The target was a DUF3168 domain-containing protein from Brachyspira, possibly a single domain of the full protein.

Target sequence: MMNKAMYKILKRISQSSQVEIAGVYFDFVEDEKVDINNNYIVYSLETNKPRYEYEYSRSIYQVAVYSKDLTTALEIQKYIGKYFTTLREKIDNIEICGCSVDSETHSKSENDFYQAISIINILYKY

Its site centered on a lysine-rich helical face running from Asn3 to Ser16, flanked by the strand residue Phe26 and a loop carrying Asp92 and Asn93. The binder was a nanobody, numbered sequentially along its chain.

Starting design: DVQLVESGGGLVQPGGSLRLSCAYSGSIDSVSDMDWYRQAPGKERELVAGIYKDEDTGADSTNYADSVKGRFTISRDSAKNTVYLQMNSLKPEDTAVYYCNADWWRGDNVNNYWGQGTQVTVSS

The two are predicted to dock like this:
């Protein structure tokens, strides 16, 4: 399942990042796990595109970096984008055939966090 | 909670071998995805090897970092709740603290657990 593969990729990114990242979460971070001094990655599935005549599938993910420091959020976002741009590998039973970063934006959330959002497009097959 | 305990680290000469063990226990009696990570001094943590249950076959499948392929072997003994990392042809570059990591999935929710690590030193 692509969601589990995506988690494994982002976990690997979080562990190899020079900036400390406290966790990687699907859809949301539970309130009891939130520390305003920590950096987080939260990802969600935006769109699955059905296969047409091919074994290939395409998924579009939102990957959000949260940090109280904008420079930190943008550095993590940049690292994520560079990582995905060259990613070609098999994770579990899924072959990642190509990735693109469709957009990068940022804003300040109402909770005194900065939010850096990447839209990542993944082409893969089973 | 799940508890992870690594063992088997130590000092070894280049070209030597070590076998690391990761015993897991706690209120959760089945862990589907287990990884070994390592962290050399001044470096970031990196994935070394992983073992997961293949959803299609029900059998264990493995993956390896390019730097250890052909030298390291990950395996699991589910009866003993233990994952192993057999490390052969060790190089000074393999010197690191090795960490066991487990992911527990319930649907789309994941909990992640780390061991305390075991030191591997490859030195003349």
């Amino acid at each position: 399942m692509m969601n589990k593969a995506m988690y494994k990729i982002l976990k690997r990114i979080s562990q190899s990042s020079q900036v400390e990242i406290a966790g990687v979460y699907f859809d949301f971070v539970e309130d009891e796990k939130v520390d305003i001094n920590n950096n987080y990655i939260v990802y969600s599935l935006e769109t699955n595109k059905p296969r047409y005549e091919y074994e290939y599938s395409r998924s579009i993910y939102q990957v959000a970096v949260y940090s109280k420091d904008l420079t930190t959020a943008l550095e993590i976002q940049k690292y994520i984008g560079k990582y995905f741009t060259t990613l070609r590998e098999k994770i579990d039973n899924i072959e990642i055939c190509g990735c693109s970063v469709d957009s990068e934006t940022h804003s300040k959330s109402e909770n005194d966090f900065y939010q850096a959002i990447s839209i990542i497009n993944i082409l893969y097959k089973y | 909670d799940v508890q992870l305990v690594e063992s088997g680290g130590g000092l070894v000469q280049p070209g030597g071998s070590l076998r690391l063990s990761c015993a897991y226990s706690g209120s959760i009696d089945s862990v589907s995805d287990m990884d070994w990570y390592r962290q050399a001094p001044g470096k970031e943590r990196e994935l070394v090897a992983g073992i997961y249950k293949d959803e299609d076959t029900g059998a264990d499948s493995t993956n390896y970092a390019d730097s250890v392929k052909g030298r390291f072997t990950i395996s699991r003994d589910s009866a003993k709740n233990t994952v192993y990392l057999q490390m052969n042809s060790l190089k000074p570059e393999d010197t690191a603290v090795y960490y066991c990591n487990a992911d527990w999935w319930r649907g789309d929710n994941v909990n992640n657990y780390w061991g305390q690590g075991t030191q591997v030193t490859v030195s003349s």

All structures and binding effects were computed, not measured. Edited positions always belong to the binder.

## Variant 1

With Asp103 to Phe and Asp108 to Val, both in CDR3, the design ranked far better than the start. Asp103 had hydrogen-bonded to target Tyr7 and formed a salt bridge with Lys11. Phe103 instead packed against Lys4, Tyr7, Lys8 and Lys11, suggesting that the tyrosine ring and the lysines' hydrocarbon stems suit a nonpolar partner. Val108 lay against target Phe28, whereas Asp108 had met Phe26. Neither edit was tested alone, and both entered the running best.

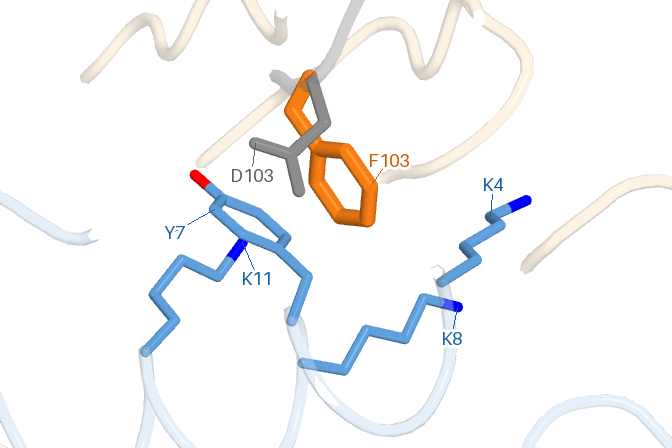
Asp103 to Phe, with the old side chain gray, the new one orange, and target Lys4, Tyr7, Lys8 and Lys11 blue. Each close-up shows one of several predicted models, with close polar atoms joined by dashes; the text follows the consensus of the predictions, so the two can differ.

## Variant 2

Asp54 to Asn in CDR2, paired with Phe103 to Ile, was strongly disfavored by the calculation. Asp54 had hydrogen-bonded to target Asn93, and Phe103 had covered the helix. Branched isoleucine may cover it poorly, but no reliable complex emerged to test this.

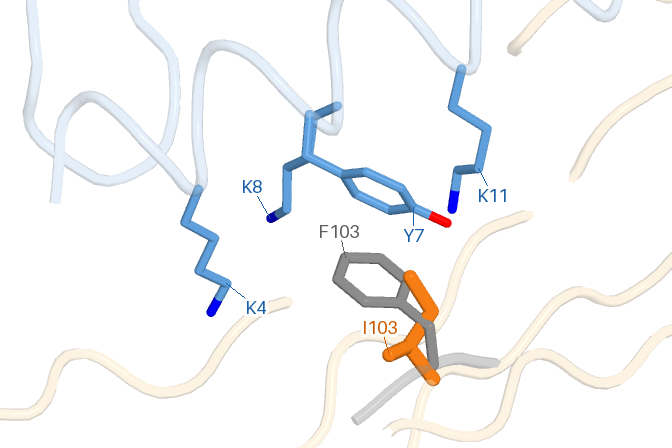
Phe103 to Ile near target Lys4, Tyr7, Lys8 and Lys11, overlaid on the earlier pose.

## Variant 3

Phe103 to Asp and Asn112 to Asp ranked far worse. The edits removed the ring and placed a charge at a CDR3 position that had only grazed target Tyr7 and Lys11. The binder could not be placed reliably, so acidity alone seemed insufficient for this basic face.

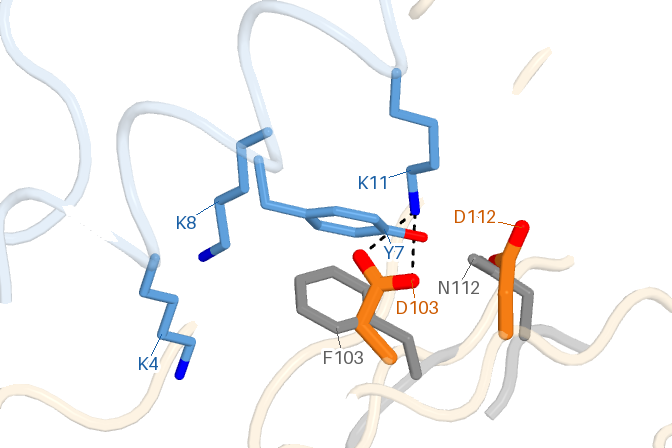
Phe103 to Asp and Asn112 to Asp beside target Lys4, Tyr7, Lys8 and Lys11.

## Variant 4

Combining Phe103 to Asp with Trp105 to Tyr made the modelled interaction much weaker. Trp105, in CDR3, had rested on target Asn3, Lys4 and Tyr7. Losing one ring and shrinking another plausibly removed too much packing, although the binding geometry was unresolved.

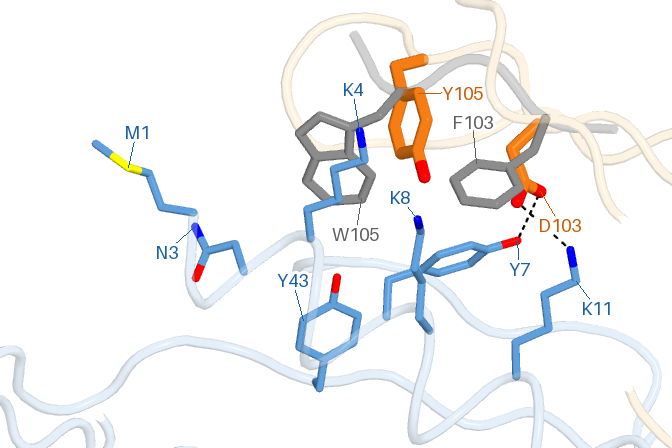
Phe103 to Asp and Trp105 to Tyr near target Asn3, Lys4, Tyr7, Lys8 and Lys11.

## Variant 5

Tyr52 to Ser in CDR2 and Asn111 to Asp in CDR3 were favored by the calculation. Tyr52 had packed against target Asp92 and hydrogen-bonded to Asn93, whereas the smaller serine bonded to Lys4. Position 111 made no lasting contact before or after, though its new charge may have complemented the basic surface. This variant became the running best.

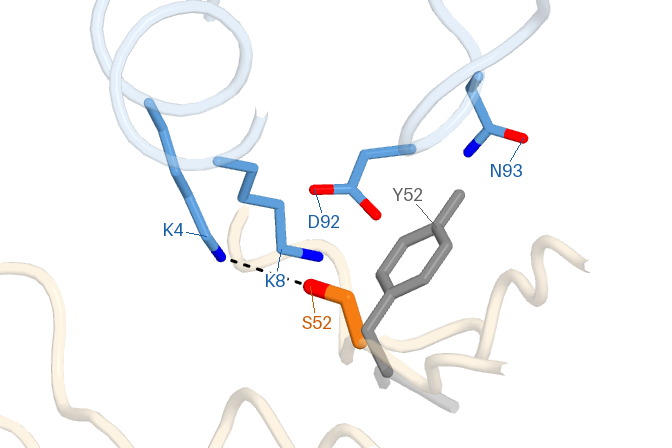
Tyr52 to Ser among target Lys4, Lys8, Asp92 and Asn93.

## Variant 6

The design carrying Phe103 to Leu and Gly107 to Arg ranked worse. Leucine kept the contacts with target Tyr7, Lys8 and Lys11, while Arg107 in CDR3 lost glycine's marginal contact with Phe26. Binder Asp33 and Asp35 lost salt bridges to Lys4 and Lys11, respectively, and Ser52 lost its hydrogen bond. These losses may explain the decline, but either edit could have caused them.

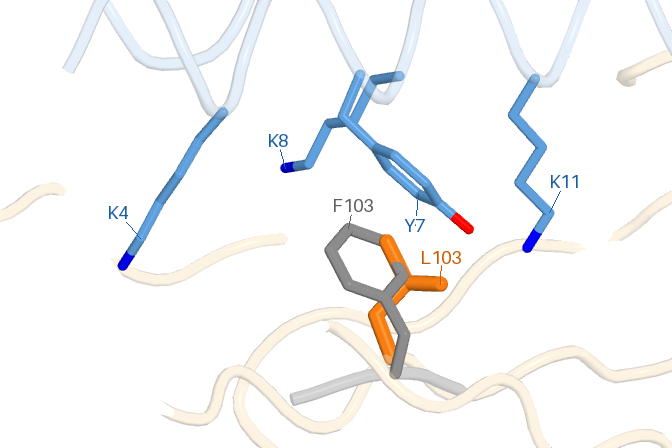
Phe103 to Leu against target Lys4, Tyr7, Lys8 and Lys11.

## Variant 7

Asp54 to Leu and Trp104 to Leu strengthened the modelled interaction. Asp54 by now scarcely reached target Asn93, whereas leucine packed against both Asp92 and Asn93, perhaps also relieving charge repulsion. Position 104, in CDR3, had no persistent contact in either form. Binder Ser52 switched its hydrogen bond from Lys4 to Lys8, and binder Asp56 gained one to Tyr126. Both edits were carried into the running best.

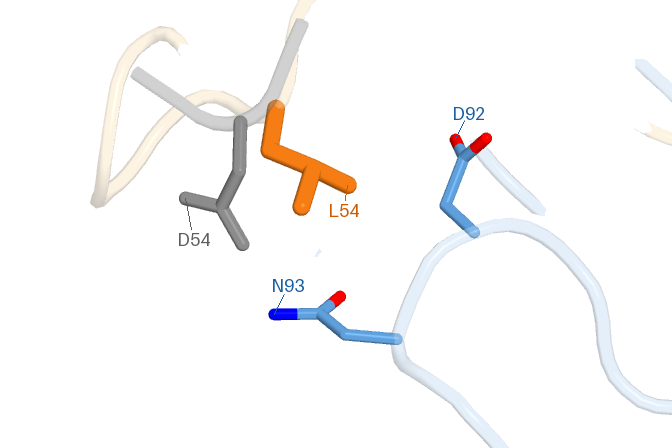
Asp54 to Leu beside target Asp92 and Asn93.

## Variant 8

Ser32 to Asn in CDR1, together with Asn112 to Arg, ranked far worse. Ser32 had only brushed target Lys4, but Asn112 hydrogen-bonded to Tyr7 and Lys11 in the running best. A long cation may fit badly beside Lys11, though the prediction offered no dependable arrangement.

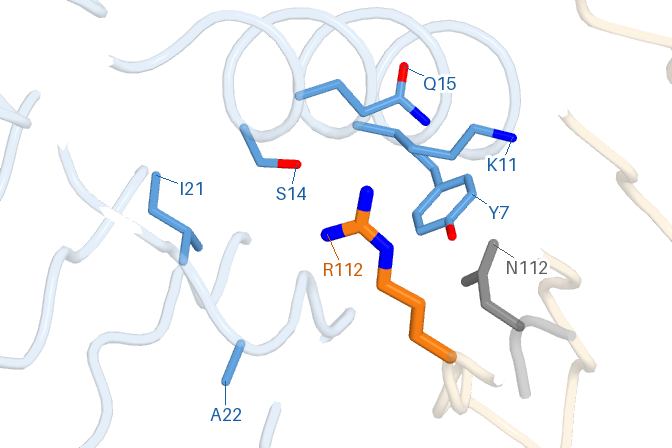
Asn112 to Arg near target Tyr7, Lys11 and Gln15.

## Variant 9

The calculation strongly disfavored Trp105 to Tyr with Asn109 to Arg. Trp105 had packed on the target helix, and Asn109 in CDR3 had hydrogen-bonded to the backbone of target Phe28. Either contact may have suffered, as the variant's placement was uncertain.

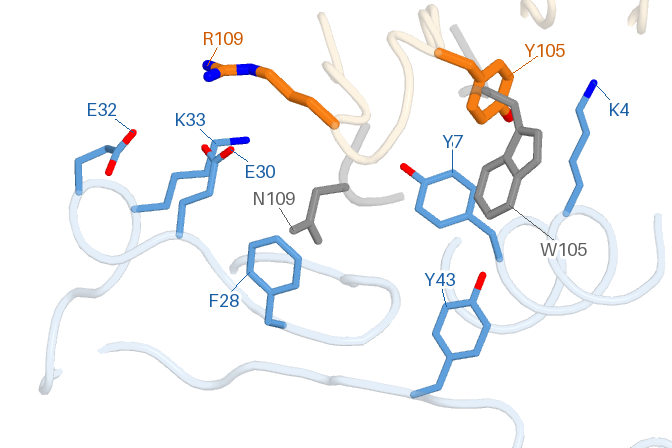
Trp105 to Tyr and Asn109 to Arg near target Lys4, Tyr7, Phe28 and Lys33, overlaid on the earlier pose.

## Variant 10

With Ser52 to Lys and Val110 to Leu, the modelled interaction became much weaker. Ser52 had linked target Lys8 and Asp92, and Val110 in CDR3 had packed against Tyr7. No credible complex was predicted, possibly because of repulsion from Lys8 or crowding at Tyr7.

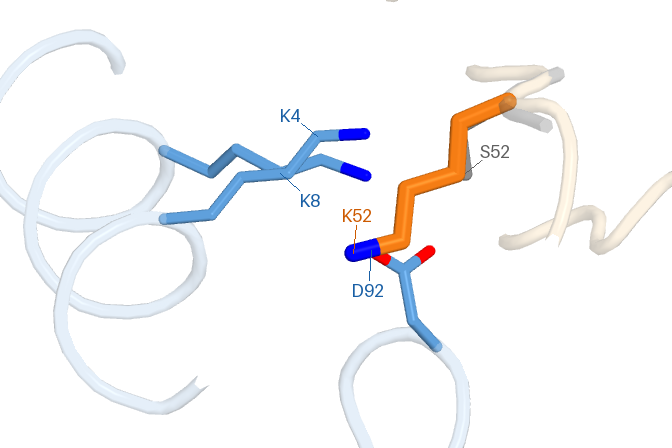
Ser52 to Lys near target Lys4, Lys8 and Asp92, overlaid on the earlier pose.

## Variant 11

Asp56 to Lys and Trp105 to Glu ranked far worse. The first reversed the charge of a CDR2 residue hydrogen-bonded to target Asn93 and Tyr126, and the second removed the broad ring from the helix. Their effects could not be separated, and no trustworthy pose remained.

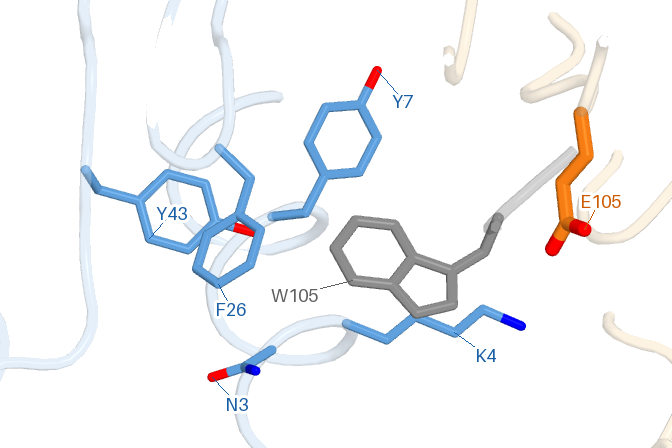
Trp105 to Glu near target Asn3, Lys4 and Tyr7, overlaid on the earlier pose.

## Variant 12

Leu54 to Arg with Trp105 to Val was heavily disfavored by the calculation. Arginine might have paired with target Asp92, where leucine had packed, but no convincing complex formed. Valine probably cannot span Asn3, Lys4 and Tyr7 as tryptophan did.

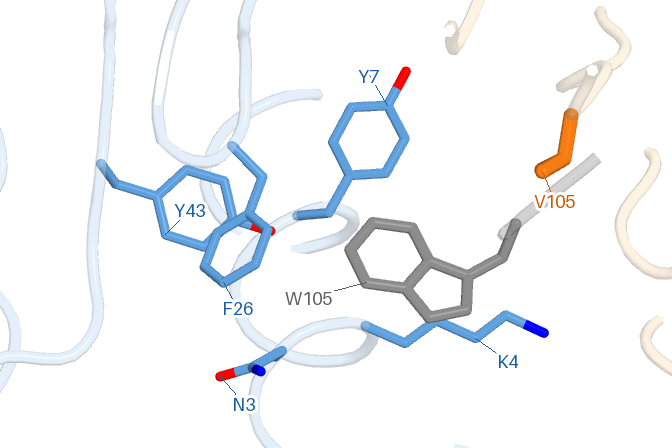
Trp105 to Val near target Asn3, Lys4 and Tyr7, overlaid on the earlier pose.

## Variant 13

Ser32 to Leu and Asn112 to His greatly weakened the modelled interaction. Leucine added bulk near target Lys4, and histidine may not reproduce the amide's hydrogen bonds to Tyr7 and Lys11. The new contacts could not be determined.

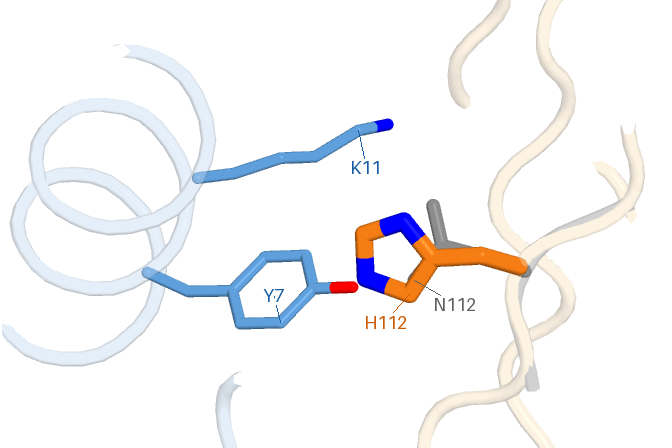
Asn112 to His near target Tyr7 and Lys11, overlaid on the earlier pose.

## Variant 14

Replacing two aspartates, Asp33 to Leu in CDR1 and Asp111 to Val, ranked far worse. In the running best, Asp33 formed salt bridges with target Lys4 and Lys8 despite lying near Asp92, and Asp111 paired with Lys33. Removing both charges likely explains why no reliable pose was found.

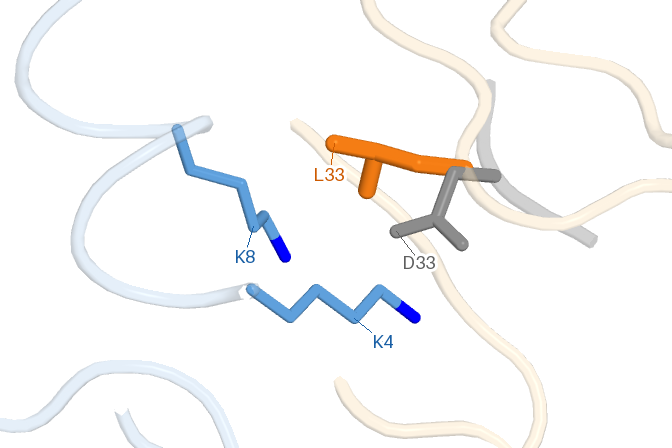
Asp33 to Leu near target Lys4 and Lys8, overlaid on the earlier pose.

## Variant 15

Ser52 to Asn and Lys53 to Leu, both in CDR2, were strongly disfavored by the calculation. Asn52 retained the hydrogen bonds to target Lys8 and Asp92, and Leu53 gave up only a glancing contact with Lys4. The binder shifted and its Asp56 lost the bond to Tyr126, but these changes hardly explain so large a decline.

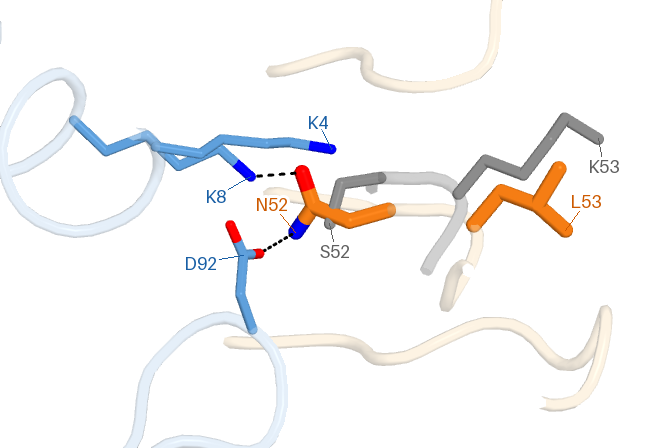
Ser52 to Asn and Lys53 to Leu beside target Lys4, Lys8 and Asp92.

## What the predictions favor

Variant 7 was the best overall, ranking far better than the start with a confidently predicted interface. It carried Ser52, Leu54, Phe103, Leu104, Val108 and Asp111.

Final design: DVQLVESGGGLVQPGGSLRLSCAYSGSIDSVSDMDWYRQAPGKERELVAGISKLEDTGADSTNYADSVKGRFTISRDSAKNTVYLQMNSLKPEDTAVYYCNAFLWRGVNVDNYWGQGTQVTVSS

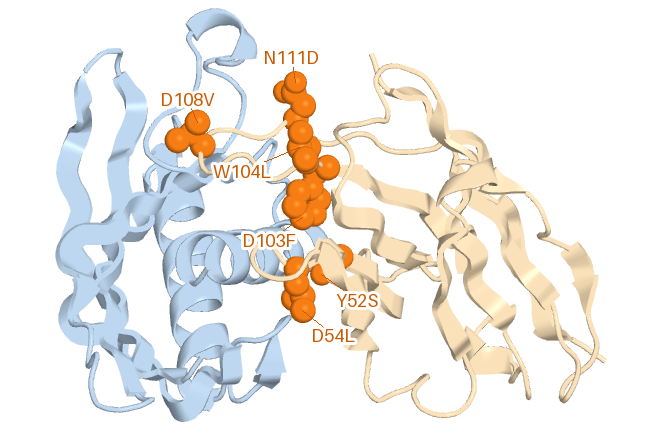
The final complex, with the target pale blue, the binder pale orange and side chains that differ from the start as orange spheres.

The predictions favored nonpolar cover around target Tyr7, supplied by binder Phe103, Trp105 and Val110, with Val108 on target Phe26 and Leu54 on the Asp92 loop. Around this packing, they favored acids at binder positions 33, 35 and 111 to meet target lysines. Compact polar residues at 52, 56, 109 and 112 provided hydrogen bonds. Binder framework residues Tyr37, Glu44, Arg45, Leu47 and Trp114, never edited, covered the target from Lys11 to Gln18.

Because edits came in pairs, individual preferences remain inferences. The calculations argue against replacing Phe103 or Trp105, enlarging Ser52, exchanging Asn112, removing the lysine-paired acids, or adding lysine or arginine near this already basic site.